Side-chain swaps in a minibinder against the urease accessory protein UreE

Target, bacterial UreE: MLEFTENLGHREDLQPTEQVTLTYEQRGKCRQRLRLDSGQEAGLFLQRGQVLQEGDVLRAGETLAVVRNAAEPVVTAVAPNWETLARACYHLGNRHAPLQLGHKWLRFTPDHVLEELAESLGLRLRREEAAFVPEGGAYGGRHSHA

Starting binder: GDDDDDDEDDEEEDEDLRRMRHFVNIMRGLLAQLQKEKNPEDKKELKKVLKLMAELFMQEDARKNPNAKEVLKEVAEIMKALDDVQ

Modelled complex:
Amino acid sequence: MLEFTENLGHREDLQPTEQVTLTYEQRGKCRQRLRLDSGQEAGLFLQRGQVLQEGDVLRAGETLAVVRNAAEPVVTAVAPNWETLARACYHLGNRHAPLQLGHKWLRFTPDHVLEELAESLGLRLRREEAAFVPEGGAYGGRHSHA
Amino acid sequence: GDDDDDDEDDEEEDEDLRRMRHFVNIMRGLLAQLQKEKNPEDKKELKKVLKLMAELFMQEDARKNPNAKEVLKEVAEIMKALDDVQ
Repeated sequence: MLEFTENLGHREDLQPTEQVTLTYEQRGKCRQRLRLDSGQEAGLFLQRGQVLQEGDVLRAGETLAVVRNAAEPVVTAVAPNWETLARACYHLGNRHAPLQLGHKWLRFTPDHVLEELAESLGLRLRREEAAFVPEGGAYGGRHSHA
Repeated sequence: GDDDDDDEDDEEEDEDLRRMRHFVNIMRGLLAQLQKEKNPEDKKELKKVLKLMAELFMQEDARKNPNAKEVLKEVAEIMKALDDVQ
């Protein structure tokens, strides 16, 4: 079984022969069992505190695998203007919700309380499958200083 | 020696600082959107609301936490960047 013990980061000079597609939660786990997109079983054994990012190249001996963000259940909440979006960011942020931000929209993991709050603030919601890459902080960017 | 420089023992203060950091991360995300915004009316609107968010933060959250120096510096940087946006 392949054992990925190194994250080489973004390496455009390399040509990975394998690919692994991971959800937001999986990208935060330094030790886990993986199934590569080829169907091959593998293990991940990285130093604690790392968060995998789209395009990171993982190494298992001579085998390289590139990380891709999985499409996963999300709620995308669209605001009619920036003022409404910013107010929603403030209130949802007070509940410590990981948020992804885009052009007059925000995204979070499905949660009835957050959905009701977002609607009450004037956002229009849709449930969809998409990559979830929240703005830095406790989930997506949490690790020690360099 | 890079281990043990972290705030490892103050869970309550870590939690408060974590809340402030989360809010600042959101403000930085909005600042990034502002810098990409091409529509002049949307730029003006986003600049206004982001400035209000930073001012509210400075009034209530930052003054109560003695460990918030870095966060206060980041908010000040956001406010300066707002002044540079046309």

All structures and binding outcomes described here are computed predictions rather than measurements.

(1) This mutant has arginine in place of Ala32, in the binder's first helix, and alanine in place of Glu41, in its second. Neither original residue touches the target steadily. If both swaps are applied, predicted binding goes up sharply. The pose shifts and Arg32 forms a salt bridge with target Glu135, while Ala41 makes no steady contact. The charge pair is a plausible cause, although neither swap is isolated. This mutant becomes the working design.

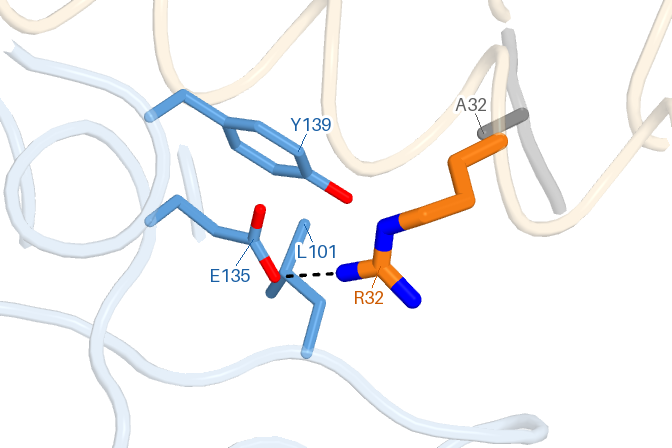
Arginine (orange) in place of Ala32 (gray), with target Leu101, Glu135 and Tyr139 (blue). Dashes in these pictures mark polar contacts in a single prediction; the text counts only contacts that most of the models share.

(2) Valine goes in place of Ile26, a first-helix residue that rests against target Cys89 and Leu99. The swap probably impairs binding severely. No reliable bound arrangement emerges, so there are no new contacts to interpret. Valine is shorter and less suited to helices, but the cause is uncertain.

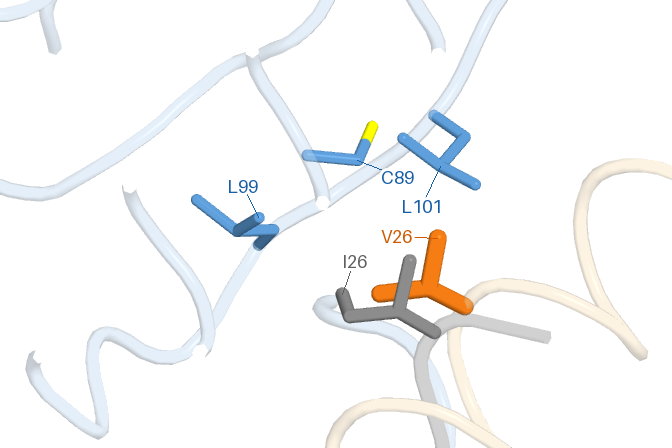
Valine in place of Ile26, with target Cys89, Leu99 and Leu101.

(3) Asparagine in place of His22 is combined with phenylalanine in place of Asp42. In the first helix, His22 lies against target His96; in the second, Asp42 lies against target Trp82 and forms a salt bridge with Lys104. Given these swaps, predicted binding drops steeply. The binder finds no convincing position, and either the lost histidine ring or the lost charge could be responsible.

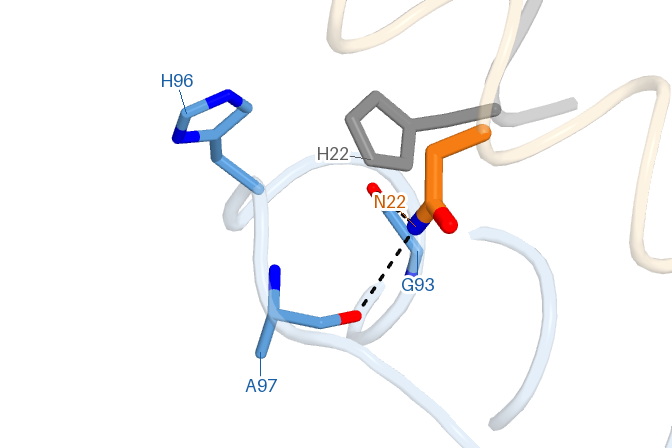
Asparagine in place of His22, with target Gly93, His96 and Ala97.

(4) Lysine goes in place of Arg28, a first-helix residue with no lasting target contact. The swap is expected to leave affinity essentially intact. Lys28 also stays clear of the target and preserves the positive charge, so little changes. The working design keeps arginine.

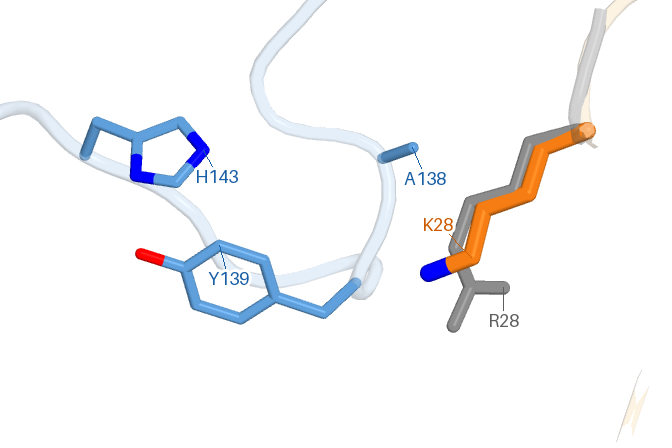
Lysine in place of Arg28, with target Ala138, Tyr139 and His143.

(5) Phenylalanine in place of Asp42, the partner of target Trp82 and Lys104, is now tested alone. If it is applied, modelled binding goes down sharply. Again no dependable complex forms. This swap is therefore enough to account for mutant 3, leaving the effect of Asn22 unknown. A bulky, uncharged ring cannot supply the salt bridge, which may be the reason.

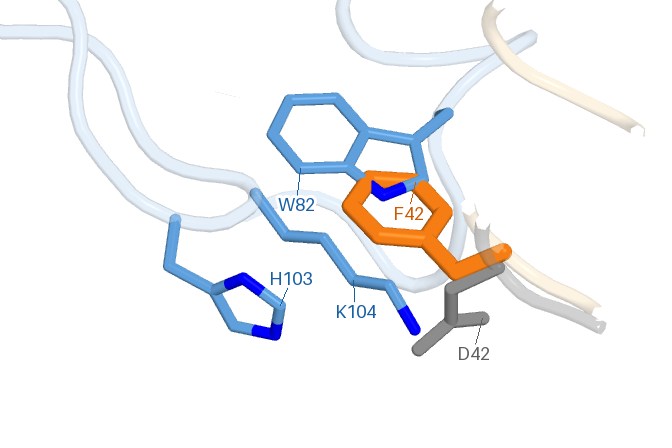
Phenylalanine in place of Asp42, laid onto the earlier design's pose, with target Trp82, His103 and Lys104.

(6) This mutant has valine in place of Glu37 and tryptophan in place of Glu45. Glu37, in a binder loop, hydrogen-bonds to target His103. Glu45, in the second helix, leans on target Trp82 and hydrogen-bonds to the backbone of Glu83. The pair probably weakens binding greatly. The binder has no well-defined placement. Both swaps remove a hydrogen-bonding carboxylate, and their effects cannot be separated.

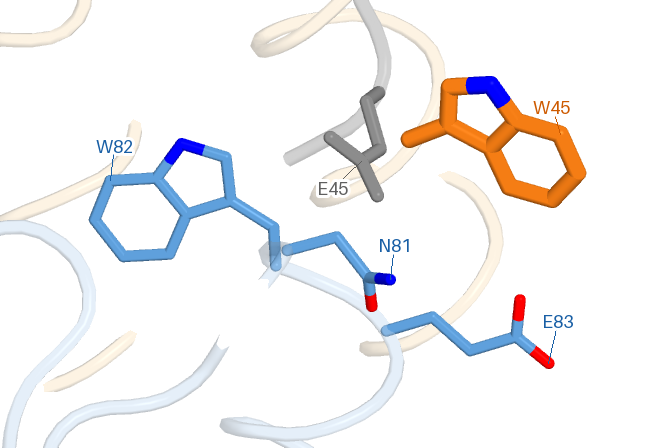
Tryptophan in place of Glu45, with target Asn81, Trp82 and Glu83.

(7) Lysine goes in place of Glu15, a first-helix residue that only grazes target His96. Given this swap, predicted binding stays about level. Lys15 has no steady contact, and tolerance of a charge reversal suggests that the position contributes little. Glutamate is retained.

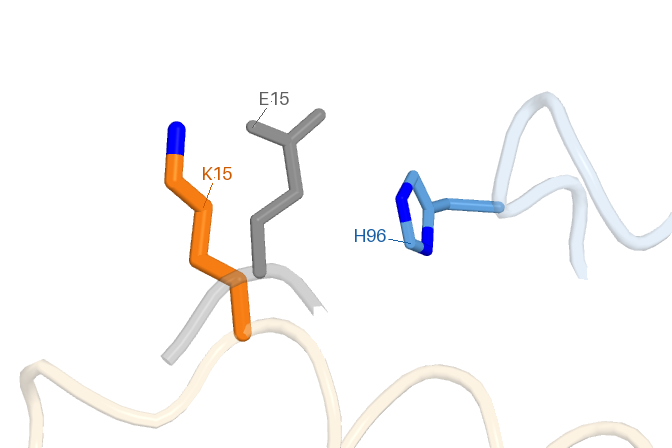
Lysine in place of Glu15, with target His96.

(8) Methionine goes in place of Leu46, which sits against target Trp82 from the second helix. The swap is expected to lower affinity substantially. No credible bound structure results. Both residues are hydrophobic, so the tryptophan may need the compact, branched shape of leucine rather than a flexible chain.

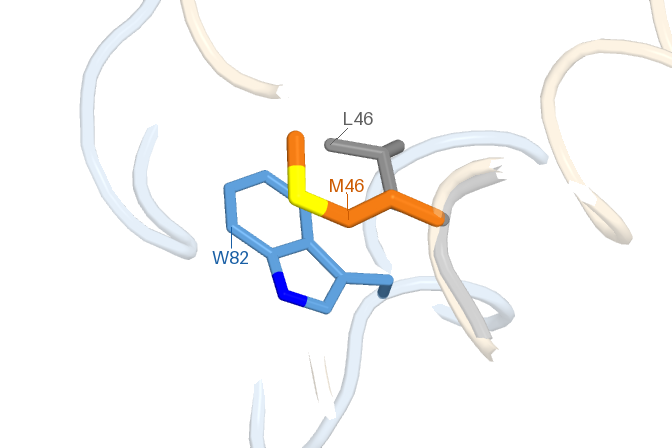
Methionine in place of Leu46, with target Trp82.

(9) Asparagine goes in place of Asp42, which adjoins target Trp82 and pairs with Lys104. If this swap is applied, computed binding falls a long way. The binder again fails to settle on the target. Asparagine has nearly the shape of aspartate but, like phenylalanine, is neutral, which points to the negative charge as the requirement.

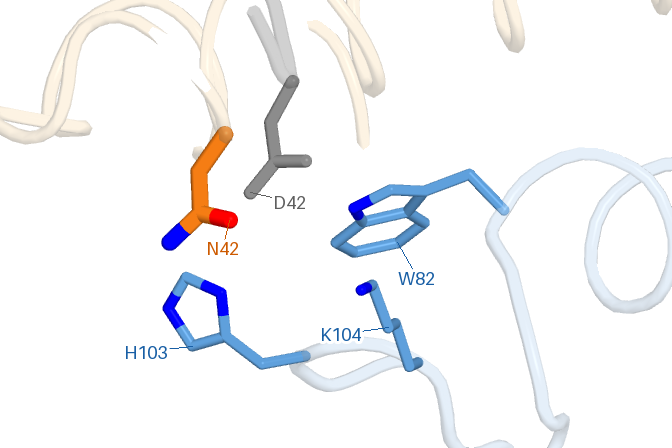
Asparagine in place of Asp42, with target Trp82, His103 and Lys104.

(10) Alanine in place of Glu45 accompanies asparagine in place of Glu60. Glu45 contacts target Trp82 and the Glu83 backbone, while Glu60, in the third helix, brushes target Tyr90. Together the swaps probably impair binding. Neither new residue holds a contact, and binder Ile26 loses touch with target Leu99. Position 45 gives up more and is the likelier cause, though the mutant does not establish this.

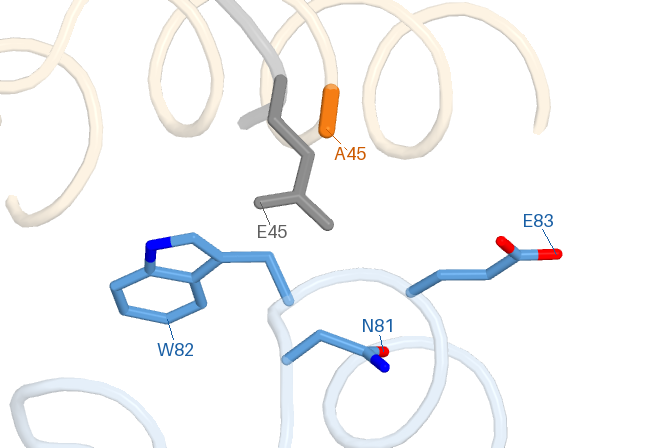
Alanine in place of Glu45, with target Asn81, Trp82 and Glu83.

(11) Glutamine goes in place of Leu52, a second-helix residue that makes no steady target contact. Given this swap, predicted binding rises. Gln52 does not engage the target either, so the contacts do not explain the gain. The swap joins the working design.

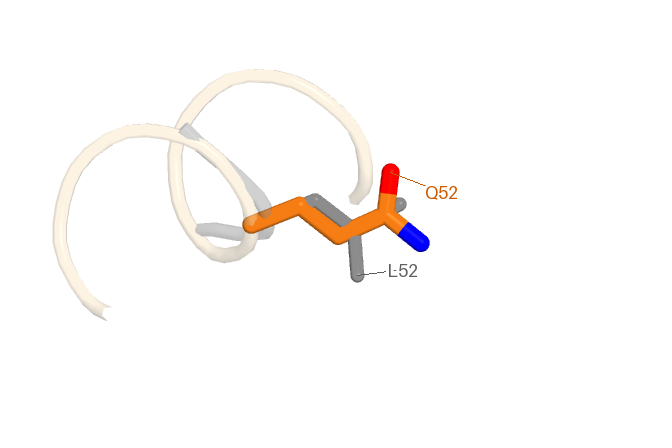
Glutamine in place of Leu52, with no target residue close enough to be drawn.

(12) Proline goes in place of Glu45. In the working design, this glutamate lies against target Trp82 and hydrogen-bonds to the backbone of both Trp82 and Glu83, despite the nearby like charge of Glu83. The swap is expected to reduce affinity greatly. Pro45 has no stable contact, and binder Glu37 loses a hydrogen bond to Trp82. The glutamate probably caps exposed backbone amides at the start of a target helix, which none of its replacements can do. Proline may also distort the binder's own helix.

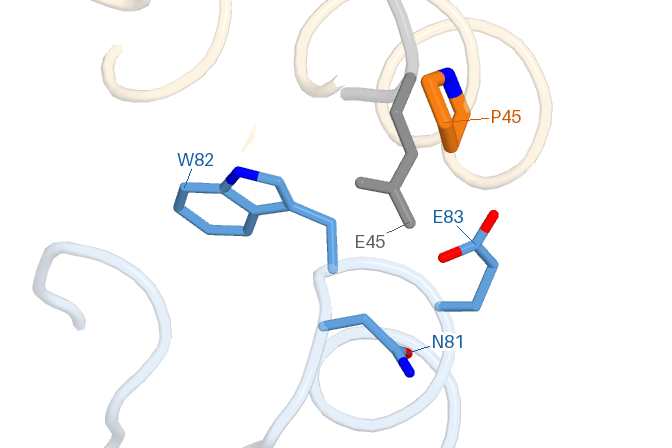
Proline in place of Glu45, with target Asn81, Trp82 and Glu83.

(13) Serine goes in place of Ile26, which now touches target Cys89, Leu99 and Glu135. If this swap is applied, predicted binding goes up. Ser26 keeps only the Cys89 contact. Elsewhere, binder Arg18 comes to rest on target His96, and binder Glu37 gives up its hydrogen bond to Trp82. A small residue may let the first helix seat differently, although the contacts do not explain why valine fares so much worse than both isoleucine and serine. Ser26 is carried forward.

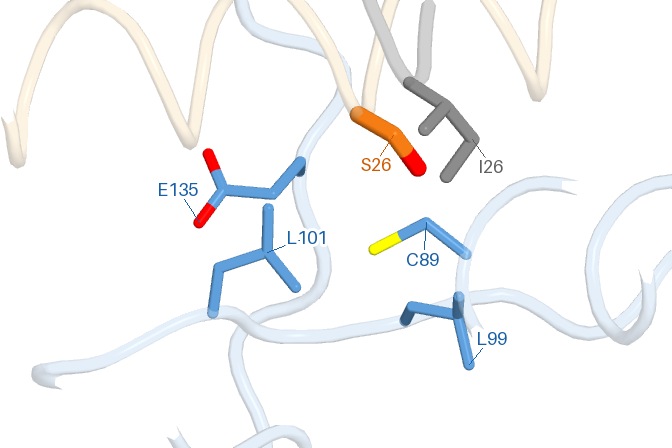
Serine in place of Ile26, with target Cys89, Leu99, Leu101 and Glu135.

(14) Alanine goes in place of Asn25, a first-helix residue lying against the target loop at Glu135 and Gly136. The swap probably makes little difference to binding. Ala25 still reaches Glu135, suggesting that the amide and the Gly136 contact are dispensable. The working design keeps asparagine.

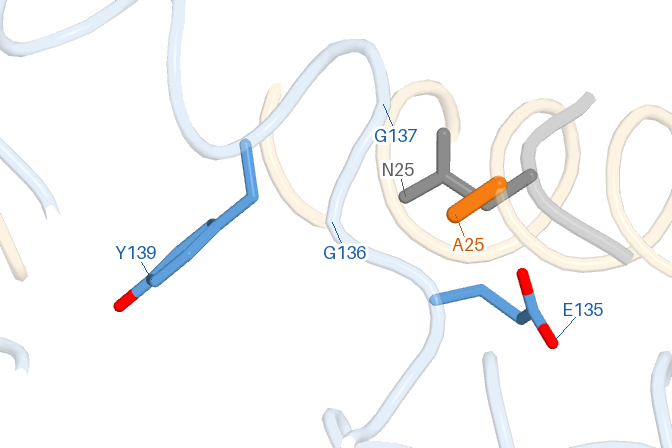
Alanine in place of Asn25, with target Glu135, Gly136, Gly137 and Tyr139.

(15) Phenylalanine in place of Asp42 is tested with Gln52 and Ser26 present. The aspartate still touches target Trp82 and pairs with Lys104. Given this swap, modelled binding drops steeply. No trustworthy pose is found, so the gains elsewhere do not appear to make the salt bridge optional.

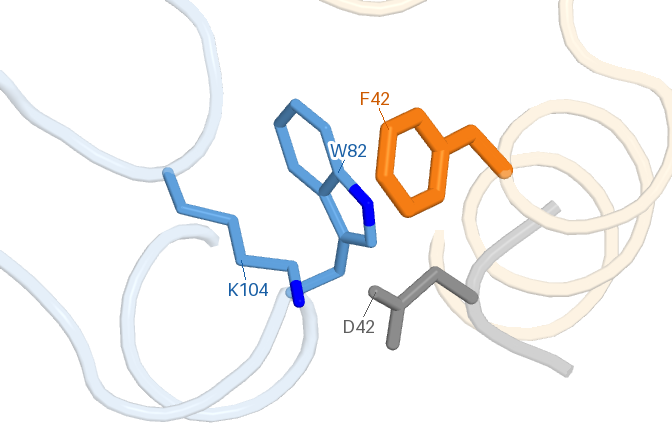
Phenylalanine in place of Asp42, with target Trp82 and Lys104.

(16) This mutant has isoleucine in place of Ser26, which touches target Cys89, and methionine in place of Glu45, which bonds to the backbone of target Trp82 and Glu83. The pair is expected to lower affinity considerably. Ile26 contacts Cys89, and Met45 rests on Glu83 without the hydrogen bonds. Binder Arg18 and Arg19 leave target His96 and Asn94, respectively. Binder Glu37 switches from His103 to Trp82, and binder Val49 gains a contact with Ala86. Undoing a favorable swap and losing the backbone bonds may both contribute.

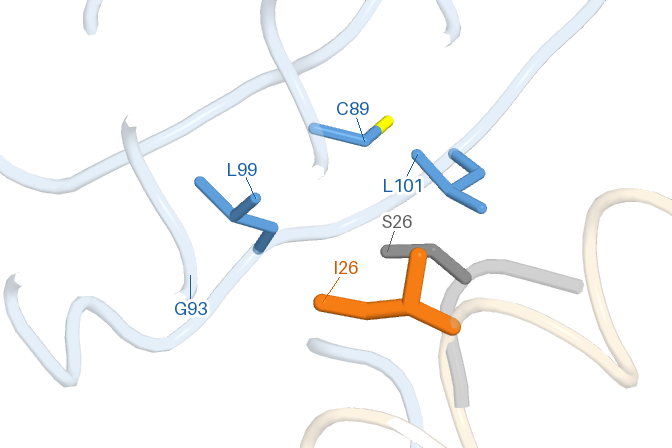
Isoleucine in place of Ser26, with target Cys89, Gly93, Leu99 and Leu101.

(17) Methionine in place of Glu45 is paired with leucine in place of Val49. Glu45 holds the backbone of target Trp82 and Glu83, and Val49, a helical turn further on, touches Glu83. If both swaps are applied, predicted binding goes down sharply. Met45 only skims Trp82, Leu49 spreads across Trp82, Glu83 and Ala86, and binder Glu37 loses its bond to His103. The wider packing apparently cannot replace the lost hydrogen bonds, although neither swap is isolated.

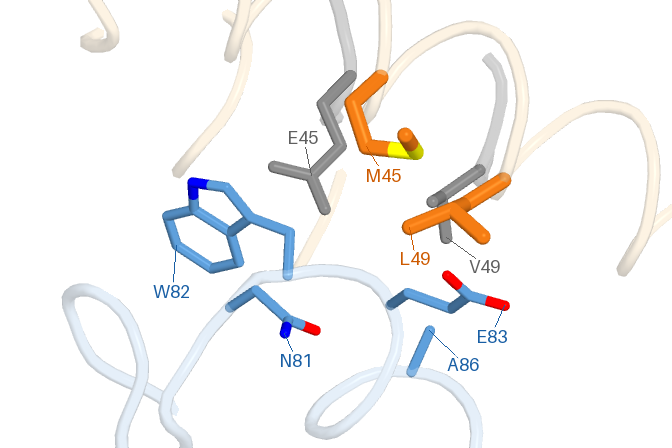
Leucine in place of Val49 and methionine in place of Glu45, with target Asn81, Trp82, Glu83 and Ala86.

The best design overall is mutant 13, which carries Ser26, Arg32, Ala41 and Gln52. Its interface is modelled with confidence, and it is predicted to bind far better than the starting design.

Final binder: GDDDDDDEDDEEEDEDLRRMRHFVNSMRGLLRQLQKEKNPADKKELKKVLKQMAELFMQEDARKNPNAKEVLKEVAEIMKALDDVQ

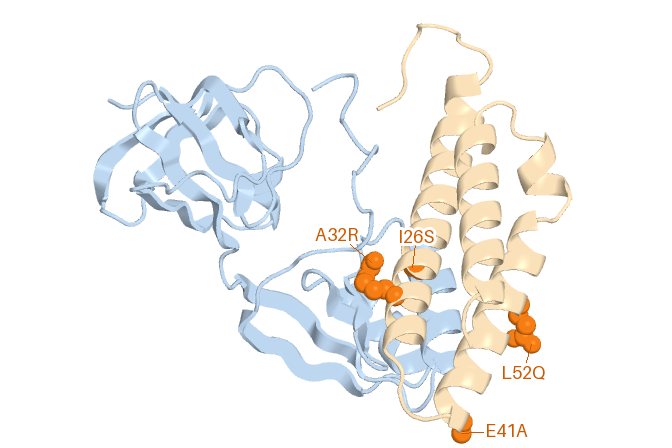
The final complex, with the target in pale blue, the binder in pale orange and side chains that differ from the start as orange spheres.

The predictions favor a binder that surrounds target Trp82 with precisely matched side chains. Position 42 needs a negative charge facing target Lys104, position 45 a glutamate that accepts hydrogen bonds from the backbone of Trp82 and Glu83, and position 46 a leucine against the tryptophan. Binder Leu30 and Gln33 complete this packing, while His22 and Phe23 cover target His96 and Tyr90, although none of these is tested alone.

Along the first helix, the predictions favor a small serine at position 26 against target Cys89. They also favor arginine at 32 opposite Glu135, with the caveat that it is introduced together with Ala41. Away from the interface, glutamine is preferred to leucine at 52, and positions 15, 25 and 28 tolerate the swaps tried. The changes to avoid are neutral residues at 42, proline and probably other nonpolar residues at 45, methionine at 46 and valine at 26.